Exploring antibody substitutions against a DksA/TraR zinc finger protein

The target is a zinc finger DksA/TraR C4-type domain-containing protein from Microbacterium: MSVDTAFSSAPTVDYTRTRQFLQKELEEREAAIRESRPTSAPNVDPVSWATSQATQRVIDQITAALERIDAGTYGRCIRCRGPIVAARLEIMPYAENCIDCQRDVDRR

The starting antibody Fv, numbered sequentially along each chain, is: VH: EVQLQQSGAELVKPGASVKLSCTASGFSITTYSIHWVKQRPEQGLEWIGRIFSREGSIKYDPKFQGKATITADTSSNTAYLQLSSLTSEDTAVYYCARRMSMDYWGQGTTLTVSS VL: DIVLTQSQKFMSTSVGDRVSVTCKASQNVDDYLAWYQQKPGQSPKALIYSASTRYSGVPDRFTGSGSGTDFTLTISNVQSEDLAEYFCQQYYGGTATFGGGTKLEIK

This is the structural model for those sequences.
């Protein structure tokens, strides 16, 4: 882990509405996973377990986005540290990679 | 369900180094940042720094730059605080906490630096 | 370098009263402010984040207010178990600092 000097200053953008939206999305998805939690072993009900894992991955992304807002690093790609364009964040507020880095992740 | 379990009390000599641990359960340390906080009766609470493994970033308060080293092992869900060149000023209770708003705290580890 | 000042180090009150703990920041922190309760011999417990949002399980009698530089934790209908030290904490700009604490005594 490298020391994070690029994330030492506060952003000037007001993220209050983004924080509220992400918090609401998080609460809704956490409620959904509690209502659909598998009661059988993964080898007995693999579809229910796959759905639960996919929902948890999105919960993790939303949680990390809220952390980045509080940490002053929101809007920066976690791979290259370059800016994530505003249009991408409008569509997916919990995006953590710029388009180019996301293409690299998706090609794997 | 969410818990941060810290390593036990330490008694060490001046000049030595120590490594304190903080193991998370009920969440992944890749999802939330982990923070270290020093508490002394007369100095109150002092933020040491944090690690956010998801983005590969570590940040320190300038007062602890060179004194503290924060690391994490995501496979064991454990964060670490290493303190070097110990002096009596390092005698304190050390807490780990999760998130910038520190919603959960560990039980604390007492470090005593004494000859 | 954001300094948080809790001007009253000690406060004394009675069960059923209303008490306010103040926290003043040396510069604007928007609503990036949290409050903690620390009972003797225990680790801090989170009460409030974002200046006014209670964590789940925190009694309604704990209310956070303020923004910018002036913040208040109000405890209404004080209970005997509220004997503790109360700290504010800012997390503006990706760093954290704490207030010096306010010890609340219950008569």
């Amino acid at each position: 882990m490298s020391v994070d000097t690029a994330f030492s200053s506060a952003p000037t953008v007001d993220y209050t509405r983004t924080r509220q939206f992400l918090q609401k999305e998080l609460e809704e998805r956490e409620a959904a996973i509690r209502e659909s939690r598998p009661t059988s072993a993964p080898n007995v009900d693999p579809v229910s377990w796959a759905t639960s894992q996919a929902t948890q991955r999105v919960i993790d992304q939303i949680t990390a986005a809220l952390e980045r807002i509080d940490a002053g690093t929101y809007g920066r790609c976690i791979r290259c540290r370059g800016p994530i364009v505003a249009a991408r964040l409008e569509i997916m507020p919990y995006a953590e990679n710029c388009i180019d880095c996301q293409r690299d992740v998706d090609r794997r | 369900e969410v818990q941060l379990q810290q390593s036990g009390a330490e008694l060490v000599k001046p000049g030595a180094s120590v490594k304190l641990s903080c193991t998370a359960s009920g969440f992944s340390i890749t999802t939330y940042s982990i923070h270290w906080v020093k508490q002394r009766p007369e100095q109150g609470l002092e933020w040491i720094g944090r690690i956010f493994s998801r983005e590969g970033s570590i940040k320190y308060d300038p007062k602890f730059q060179g004194k503290a080293t924060i690391t994490a092992d995501t496979s064991s869900n454990t964060a670490y605080l290493q303190l070097s060149s110990l002096t009596s000023e390092d005698t304190a209770v050390y807490y780990c906490a999760r998130r910038m708003s520190m919603d959960y705290w560990g039980q604390g580890t007492t470090l005593t630096v004494s000859s | 370098d954001i300094v948080l000042t809790q001007s009253q180090k000690f406060m004394s009150t009675s069960v059923g009263d209303r008490v306010s703990v103040t926290c003043k920041a040396s510069q604007n922190v928007d609503d990036y402010l949290a409050w903690y309760q620390q009972k003797p011999g225990q680790s801090p417990k989170a009460l409030i984040y974002s200046a006014s949002t209670r964590y789940s399980g925190v009694p309604d009698r704990f209310t956070g207010s303020g923004s910018g530089t002036d913040f208040t934790l109000t405890i209404s209908n004080v209970q005997s178990e509220d004997l503790a030290e109360y700290f504010c904490q800012q997390y503006y700009g990706g760093t954290a600092t704490f207030g010096g604490g306010t010890k609340l005594e219950i008569k």

Every structure and binding effect here comes from a prediction model, so treat them as informed guesses rather than measurements.

Q: What does heavy-chain G56N do in CDR-H2?

A: It is predicted to diminish binding. Gly56 only grazes the target's Met1, Ser2 and Arg81, and asparagine adds no firm contact. Heavy-chain Arg50 and Ser57 also lose touch with target Asp4, so the loop may accommodate glycine more easily. The starting design remains the template, the best design so far.

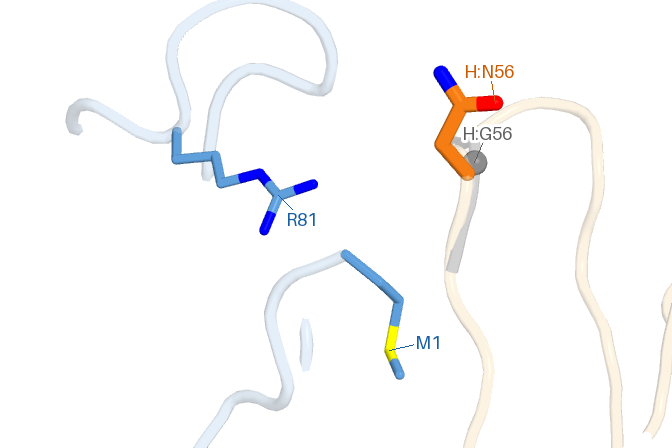
Heavy-chain G56N beside target Met1 and Arg81, with the old side chain gray, the new one orange and target residues blue. Only one of the repeated predictions is pictured each time, with dashes for its possible hydrogen bonds; some don't hold up in repeat predictions, and the text doesn't count them.

Q: How does light-chain G94V fare in CDR-L3?

A: The predicted effect is strongly negative. Gly94 lies just within reach of target Asp70 and Ala71, and with valine the model cannot place the antibody reliably. The loop may need glycine's small size or backbone freedom.

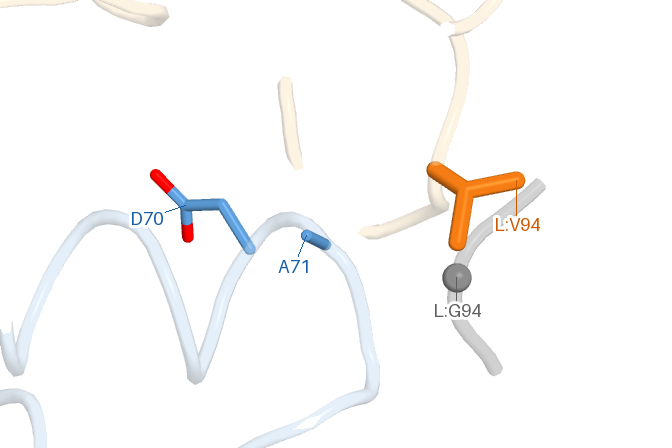
Light-chain G94V with target Asp70 and Ala71.

Q: What about heavy-chain F52R in CDR-H2?

A: This candidate is a much poorer predicted binder, with no trustworthy pose. Phe52 rests against Ala64, Glu67 and Arg68 on a target helix. Arginine gives up that broad aromatic surface and would probably bring a positive charge near target Arg68.

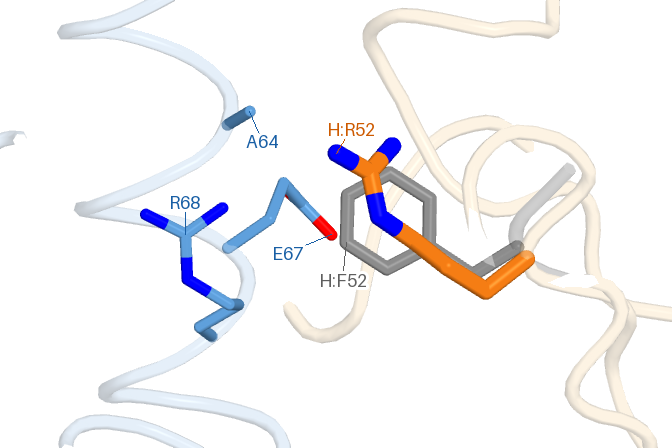
Heavy-chain F52R laid onto the template's pose, with target Ala64, Glu67 and Arg68.

Q: What happens with light-chain G94S?

A: Serine is predicted to be very damaging, and again no dependable pose emerges. Since even a small side chain is unwelcome near target Asp70 and Ala71, the loop may rely on a backbone shape that glycine adopts most readily.

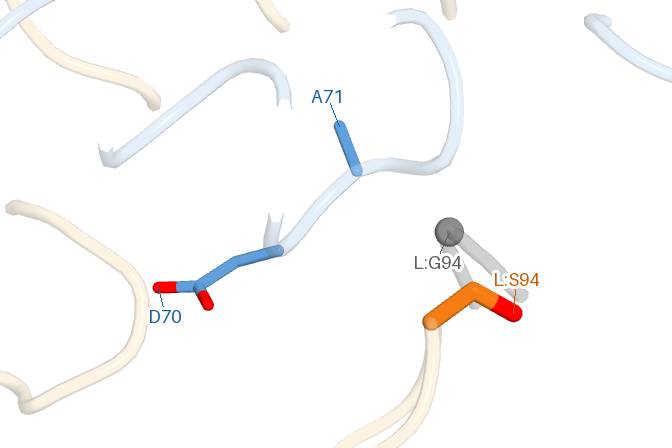
Light-chain G94S with target Asp70 and Ala71.

Q: What follows from reversing a CDR-H2 charge with heavy-chain R54E?

A: It is predicted to diminish binding sharply. Arg54 packs against target Ala64 and forms a salt bridge with target Glu96, though it also sits near the target's positive Arg68. Glutamate leaves the pose unresolved, plausibly because it cannot pair with Glu96.

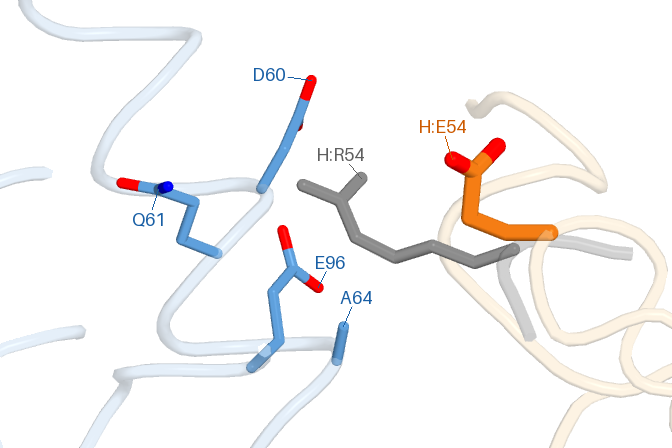
Heavy-chain R54E laid onto the template's pose, with target Asp60, Gln61, Ala64 and Glu96.

Q: How does heavy-chain S53T play out in the same loop?

A: It is predicted to be advantageous. Serine hardly reaches target Met1, whereas threonine, with its extra methyl group, packs against it. Heavy-chain Arg54 gains packing with target Asp60 and Glu96, and heavy-chain Ile58 with target Val3. The snugger fit seems to outweigh losing the salt bridge between heavy-chain Arg50 and target Asp4. This candidate becomes the template.

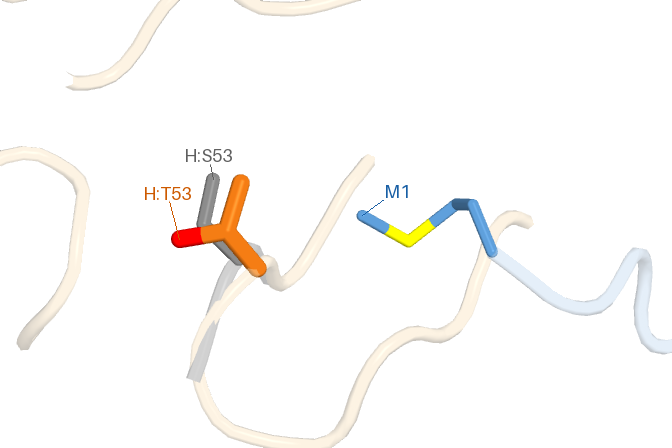
Heavy-chain S53T with target Met1.

Q: What does heavy-chain I51R do in CDR-H2?

A: The predicted effect is negative. Ile51 offers a hydrophobic surface to target Met1, while arginine finds no lasting partner. The pose shifts and heavy-chain Thr53 loses Met1 too, suggesting that these two residues together provide a nonpolar seat for the methionine.

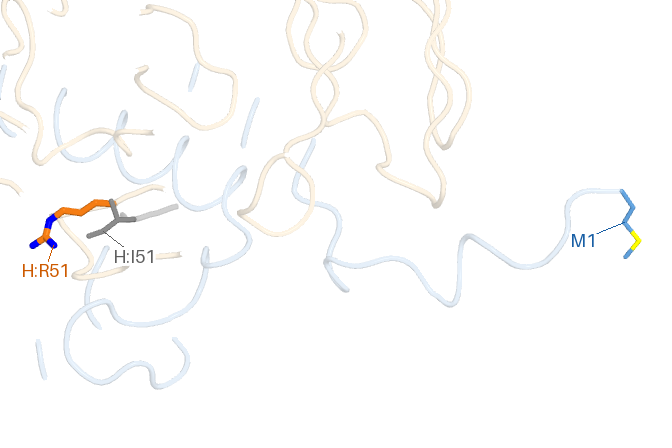
Heavy-chain I51R with target Met1.

Q: And heavy-chain M100I in CDR-H3?

A: It is predicted to be severely damaging. Met100 lies against target Asp70 and Ala71, and its backbone hydrogen-bonds to target Glu67. Isoleucine keeps only Asp70, and the antibody shifts, making new polar contacts but losing packing on target Met1. A branched side chain may fit poorly where flexible methionine settles in.

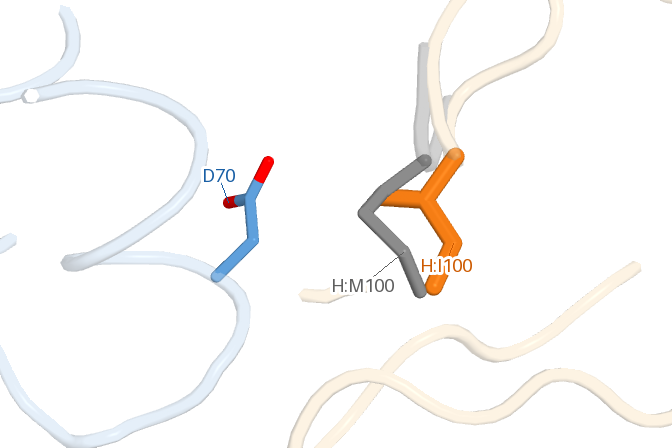
Heavy-chain M100I with target Asp70, the old binder laid onto the new pose.

Q: What comes of heavy-chain T31V in CDR-H1?

A: Valine is predicted to boost binding. Threonine packs against target Thr63, and valine keeps that contact while also reaching target Asp60. The two side chains have similar shapes, so this spot on the helix apparently suits a methyl group better than a hydroxyl. The template now carries heavy-chain T31V/S53T.

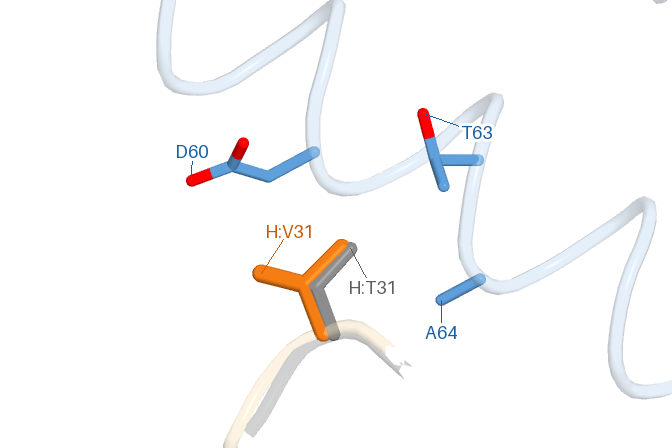
Heavy-chain T31V with target Asp60, Thr63 and Ala64.

Q: How does heavy-chain S33A fare in CDR-H1?

A: It is predicted to be tolerated, with essentially no change. Ser33 hydrogen-bonds to target Glu67, whereas alanine simply rests against it, and heavy-chain Arg99 loses its salt bridge to that glutamate. The new packing may offset the polar losses. The template keeps serine.

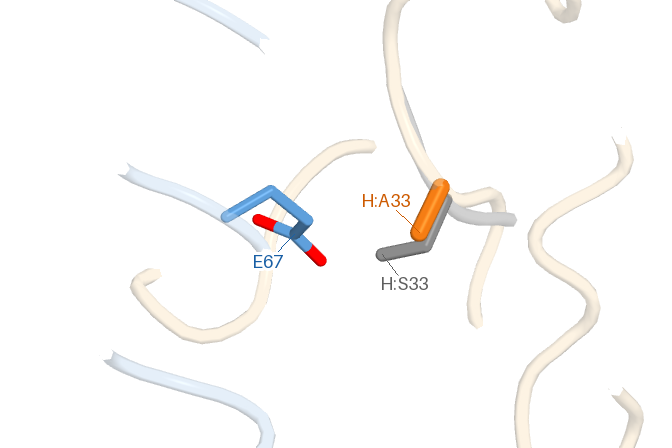
Heavy-chain S33A with target Glu67.

Q: What about an acidic side chain, with light-chain G94E?

A: This is a far poorer predicted binder. Glycine skims target Asp70, Ala71 and Gly72, and glutamate only brushes target Ala71 and Arg76, forming no salt bridge. Heavy-chain Thr53 and Ile58 lose their packing on target Met1 and Val3, respectively, so the disturbance seems to spread across the interface.

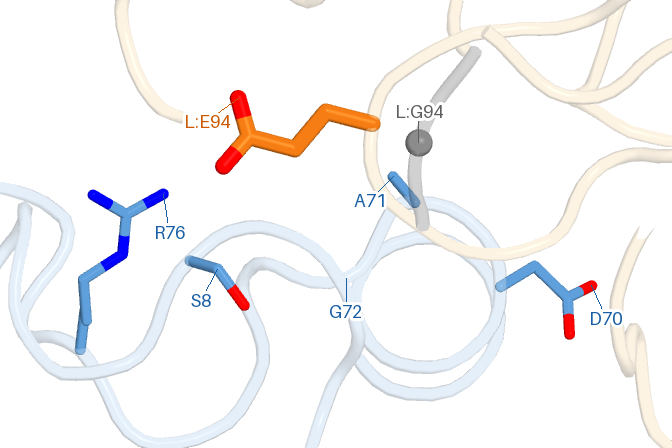
Light-chain G94E with target Ser8, Asp70, Ala71, Gly72 and Arg76.

Q: What is the effect of heavy-chain R54I?

A: The predicted effect is heavily negative. Isoleucine touches target Ile78 but gives up arginine's contacts with target Asp60, Ala64 and Glu96, salt bridge included. Heavy-chain Phe52 also slips off Ala64. A new hydrophobic contact appears to be a poor trade for arginine's reach and charge.

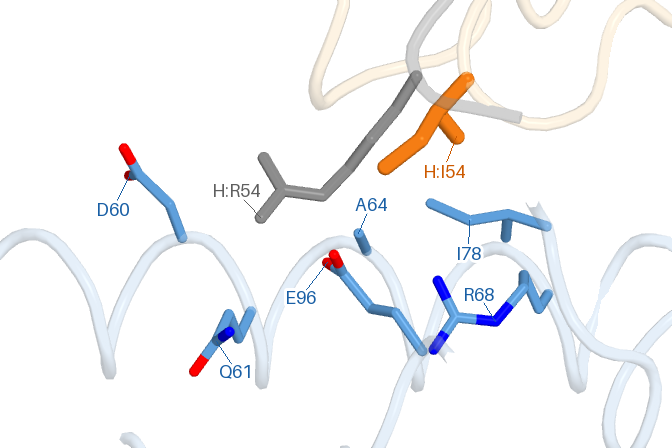
Heavy-chain R54I with target Asp60, Ala64, Ile78 and Glu96.

Q: What does heavy-chain R50V do at the start of CDR-H2?

A: It is predicted to be damaging. In this template Arg50 is only marginally in contact with target Ala71 and Thr73, and valine holds no stable contact. The backbone hydrogen bond from heavy-chain Gly56 to target Arg81 disappears. Arg50 may support the loop, since its own contacts explain little.

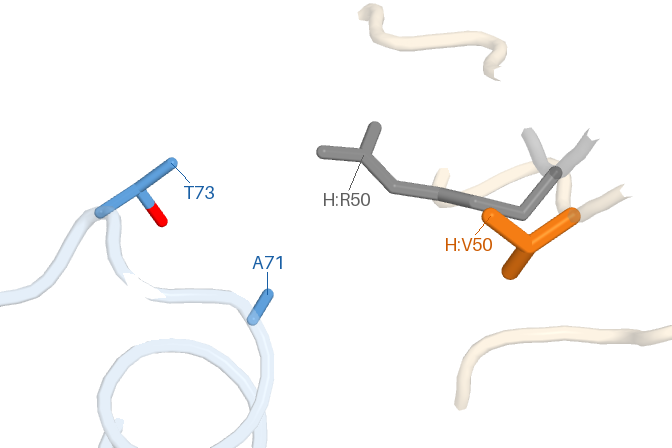
Heavy-chain R50V with target Ala71 and Thr73.

Q: How does a basic side chain fare, with light-chain G94K?

A: Lysine is predicted to diminish binding. Unlike glycine, it packs against target Ser9, but the heavy chain loses the same Met1 and Val3 contacts on the target as it does with glutamate. With branched, small, acidic and basic replacements all unfavorable, glycine itself seems to be what matters.

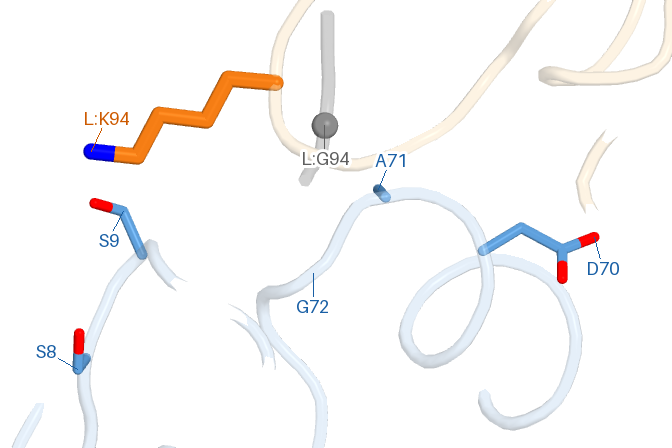
Light-chain G94K with target Ser8, Ser9, Asp70, Ala71 and Gly72.

Q: What happens next door, with light-chain G93P?

A: The predicted effect is about neutral. Gly93 barely reaches target Ala71, while proline packs against target Asp70. Light-chain Tyr92 loses its contact with target Pro11, perhaps cancelling the gain. This position accepts a rigid residue, but the template is unchanged.

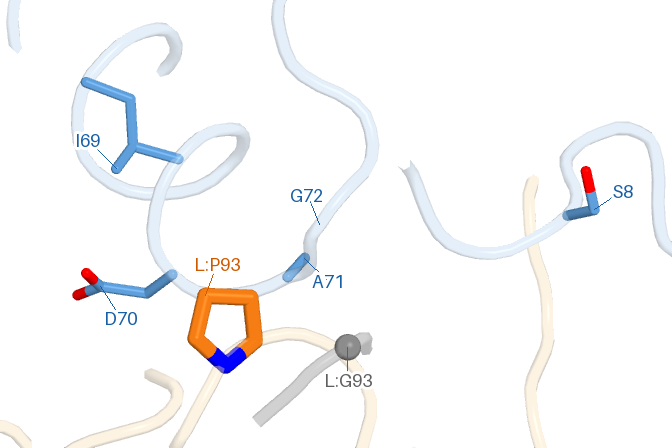
Light-chain G93P with target Ile69, Asp70, Ala71 and Gly72.

Q: What about heavy-chain R54Q?

A: Glutamine is predicted to be highly damaging. It hydrogen-bonds to target Arg68 and touches target Ile78, but the Glu96 salt bridge is gone and the pose moves, loosening contacts with target Met1 and Val3. Like glutamate and isoleucine, it removes a like-charge encounter with Arg68, which is apparently worth less than pairing with Glu96.

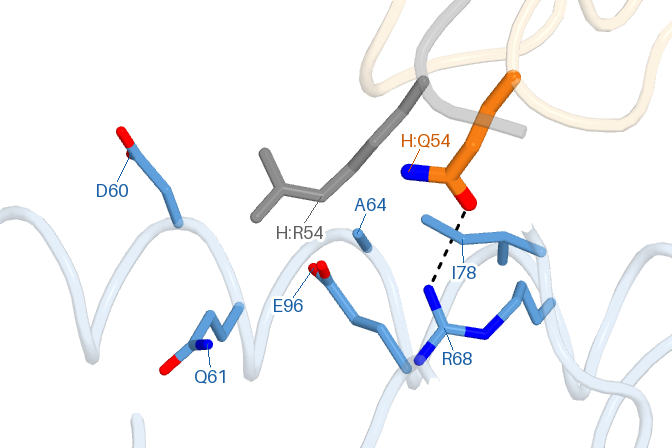
Heavy-chain R54Q with target Arg68, Ile78 and Glu96.

Q: What does light-chain Y91D do in CDR-L3?

A: The candidate is a much poorer predicted binder. Tyr91 packs against target Asp70, whereas aspartate forms a salt bridge with target Arg19 in a different pose altogether. Replacing a ring with a negative charge near Asp70 probably undermines the original arrangement.

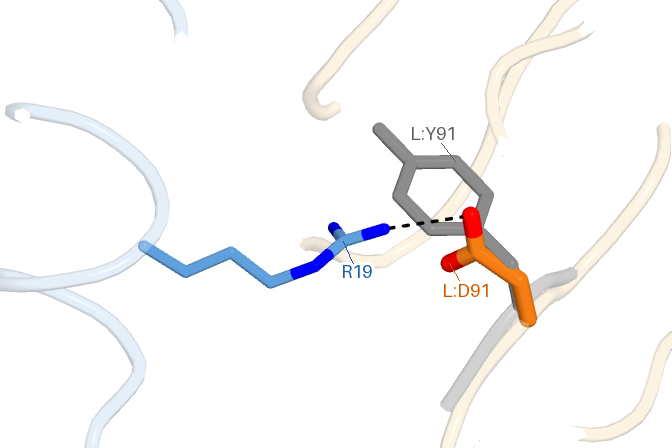
Light-chain Y91D with target Arg19, the old binder laid onto the new pose.

Q: How does heavy-chain R99H fare in CDR-H3?

A: The predicted effect is negative. Arg99 both packs against target Glu67 and forms a salt bridge with it, while the shorter, mostly neutral histidine makes only a hydrogen bond. CDR-H2 also loses contacts with target Met1, Val3 and Arg81. Since S33A loses the same bridge at no clear cost, these wider changes may share the blame.

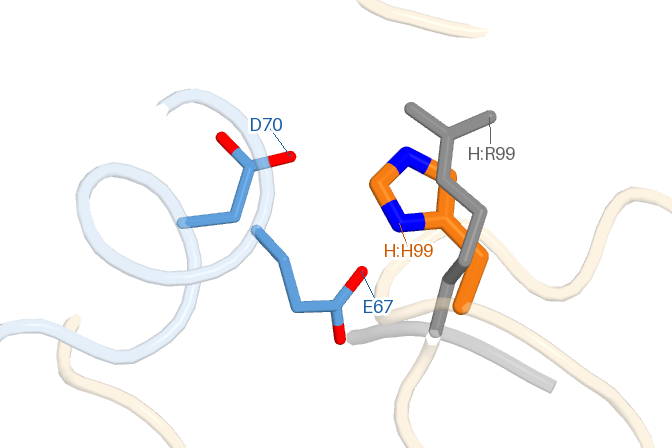
Heavy-chain R99H with target Glu67 and Asp70.

The best design carries heavy-chain T31V/S53T and the original light chain. It is a better predicted binder than the start, with a moderately confident interface: VH: EVQLQQSGAELVKPGASVKLSCTASGFSITVYSIHWVKQRPEQGLEWIGRIFTREGSIKYDPKFQGKATITADTSSNTAYLQLSSLTSEDTAVYYCARRMSMDYWGQGTTLTVSS VL: DIVLTQSQKFMSTSVGDRVSVTCKASQNVDDYLAWYQQKPGQSPKALIYSASTRYSGVPDRFTGSGSGTDFTLTISNVQSEDLAEYFCQQYYGGTATFGGGTKLEIK

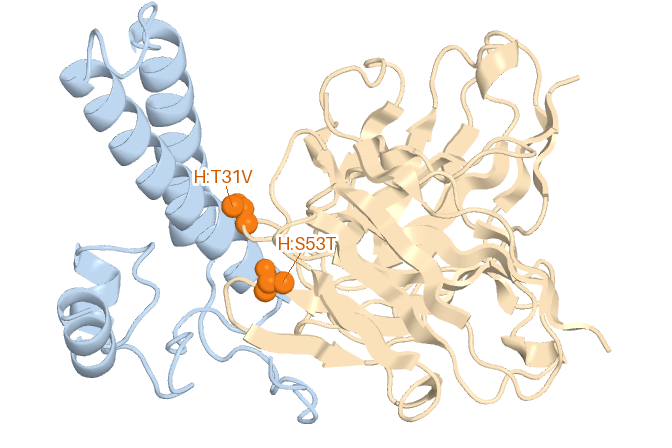
The final complex, with the target pale blue, the binder pale orange and the side chains that differ from the start as orange spheres.

So what does this target want? Along its helix from Asp60 to Ala71, the predictions favor close packing: valine at heavy-chain 31, phenylalanine at heavy-chain 52, methionine at heavy-chain 100 and tyrosine at light-chain 91. At its N-terminus, they favor heavy-chain Ile51 and Thr53 against Met1, with heavy-chain Ile58 on Met1 and Val3. Arginines at heavy-chain 54 and 99 suit target Glu96 and Glu67, while light-chain Asp31, never varied here, pairs with target Arg19.

The predictions also favor keeping light-chain Gly94 and heavy-chain Gly56 and Arg50, despite their slight side-chain contact with the target. Heavy-chain 33 accepts alanine and light-chain 93 accepts proline. They argue against putting charges in place of the packing residues, adding a side chain at light-chain 94, or giving up heavy-chain Arg54. Both predicted gains come from small changes that add a methyl group's worth of packing while keeping the overall pose.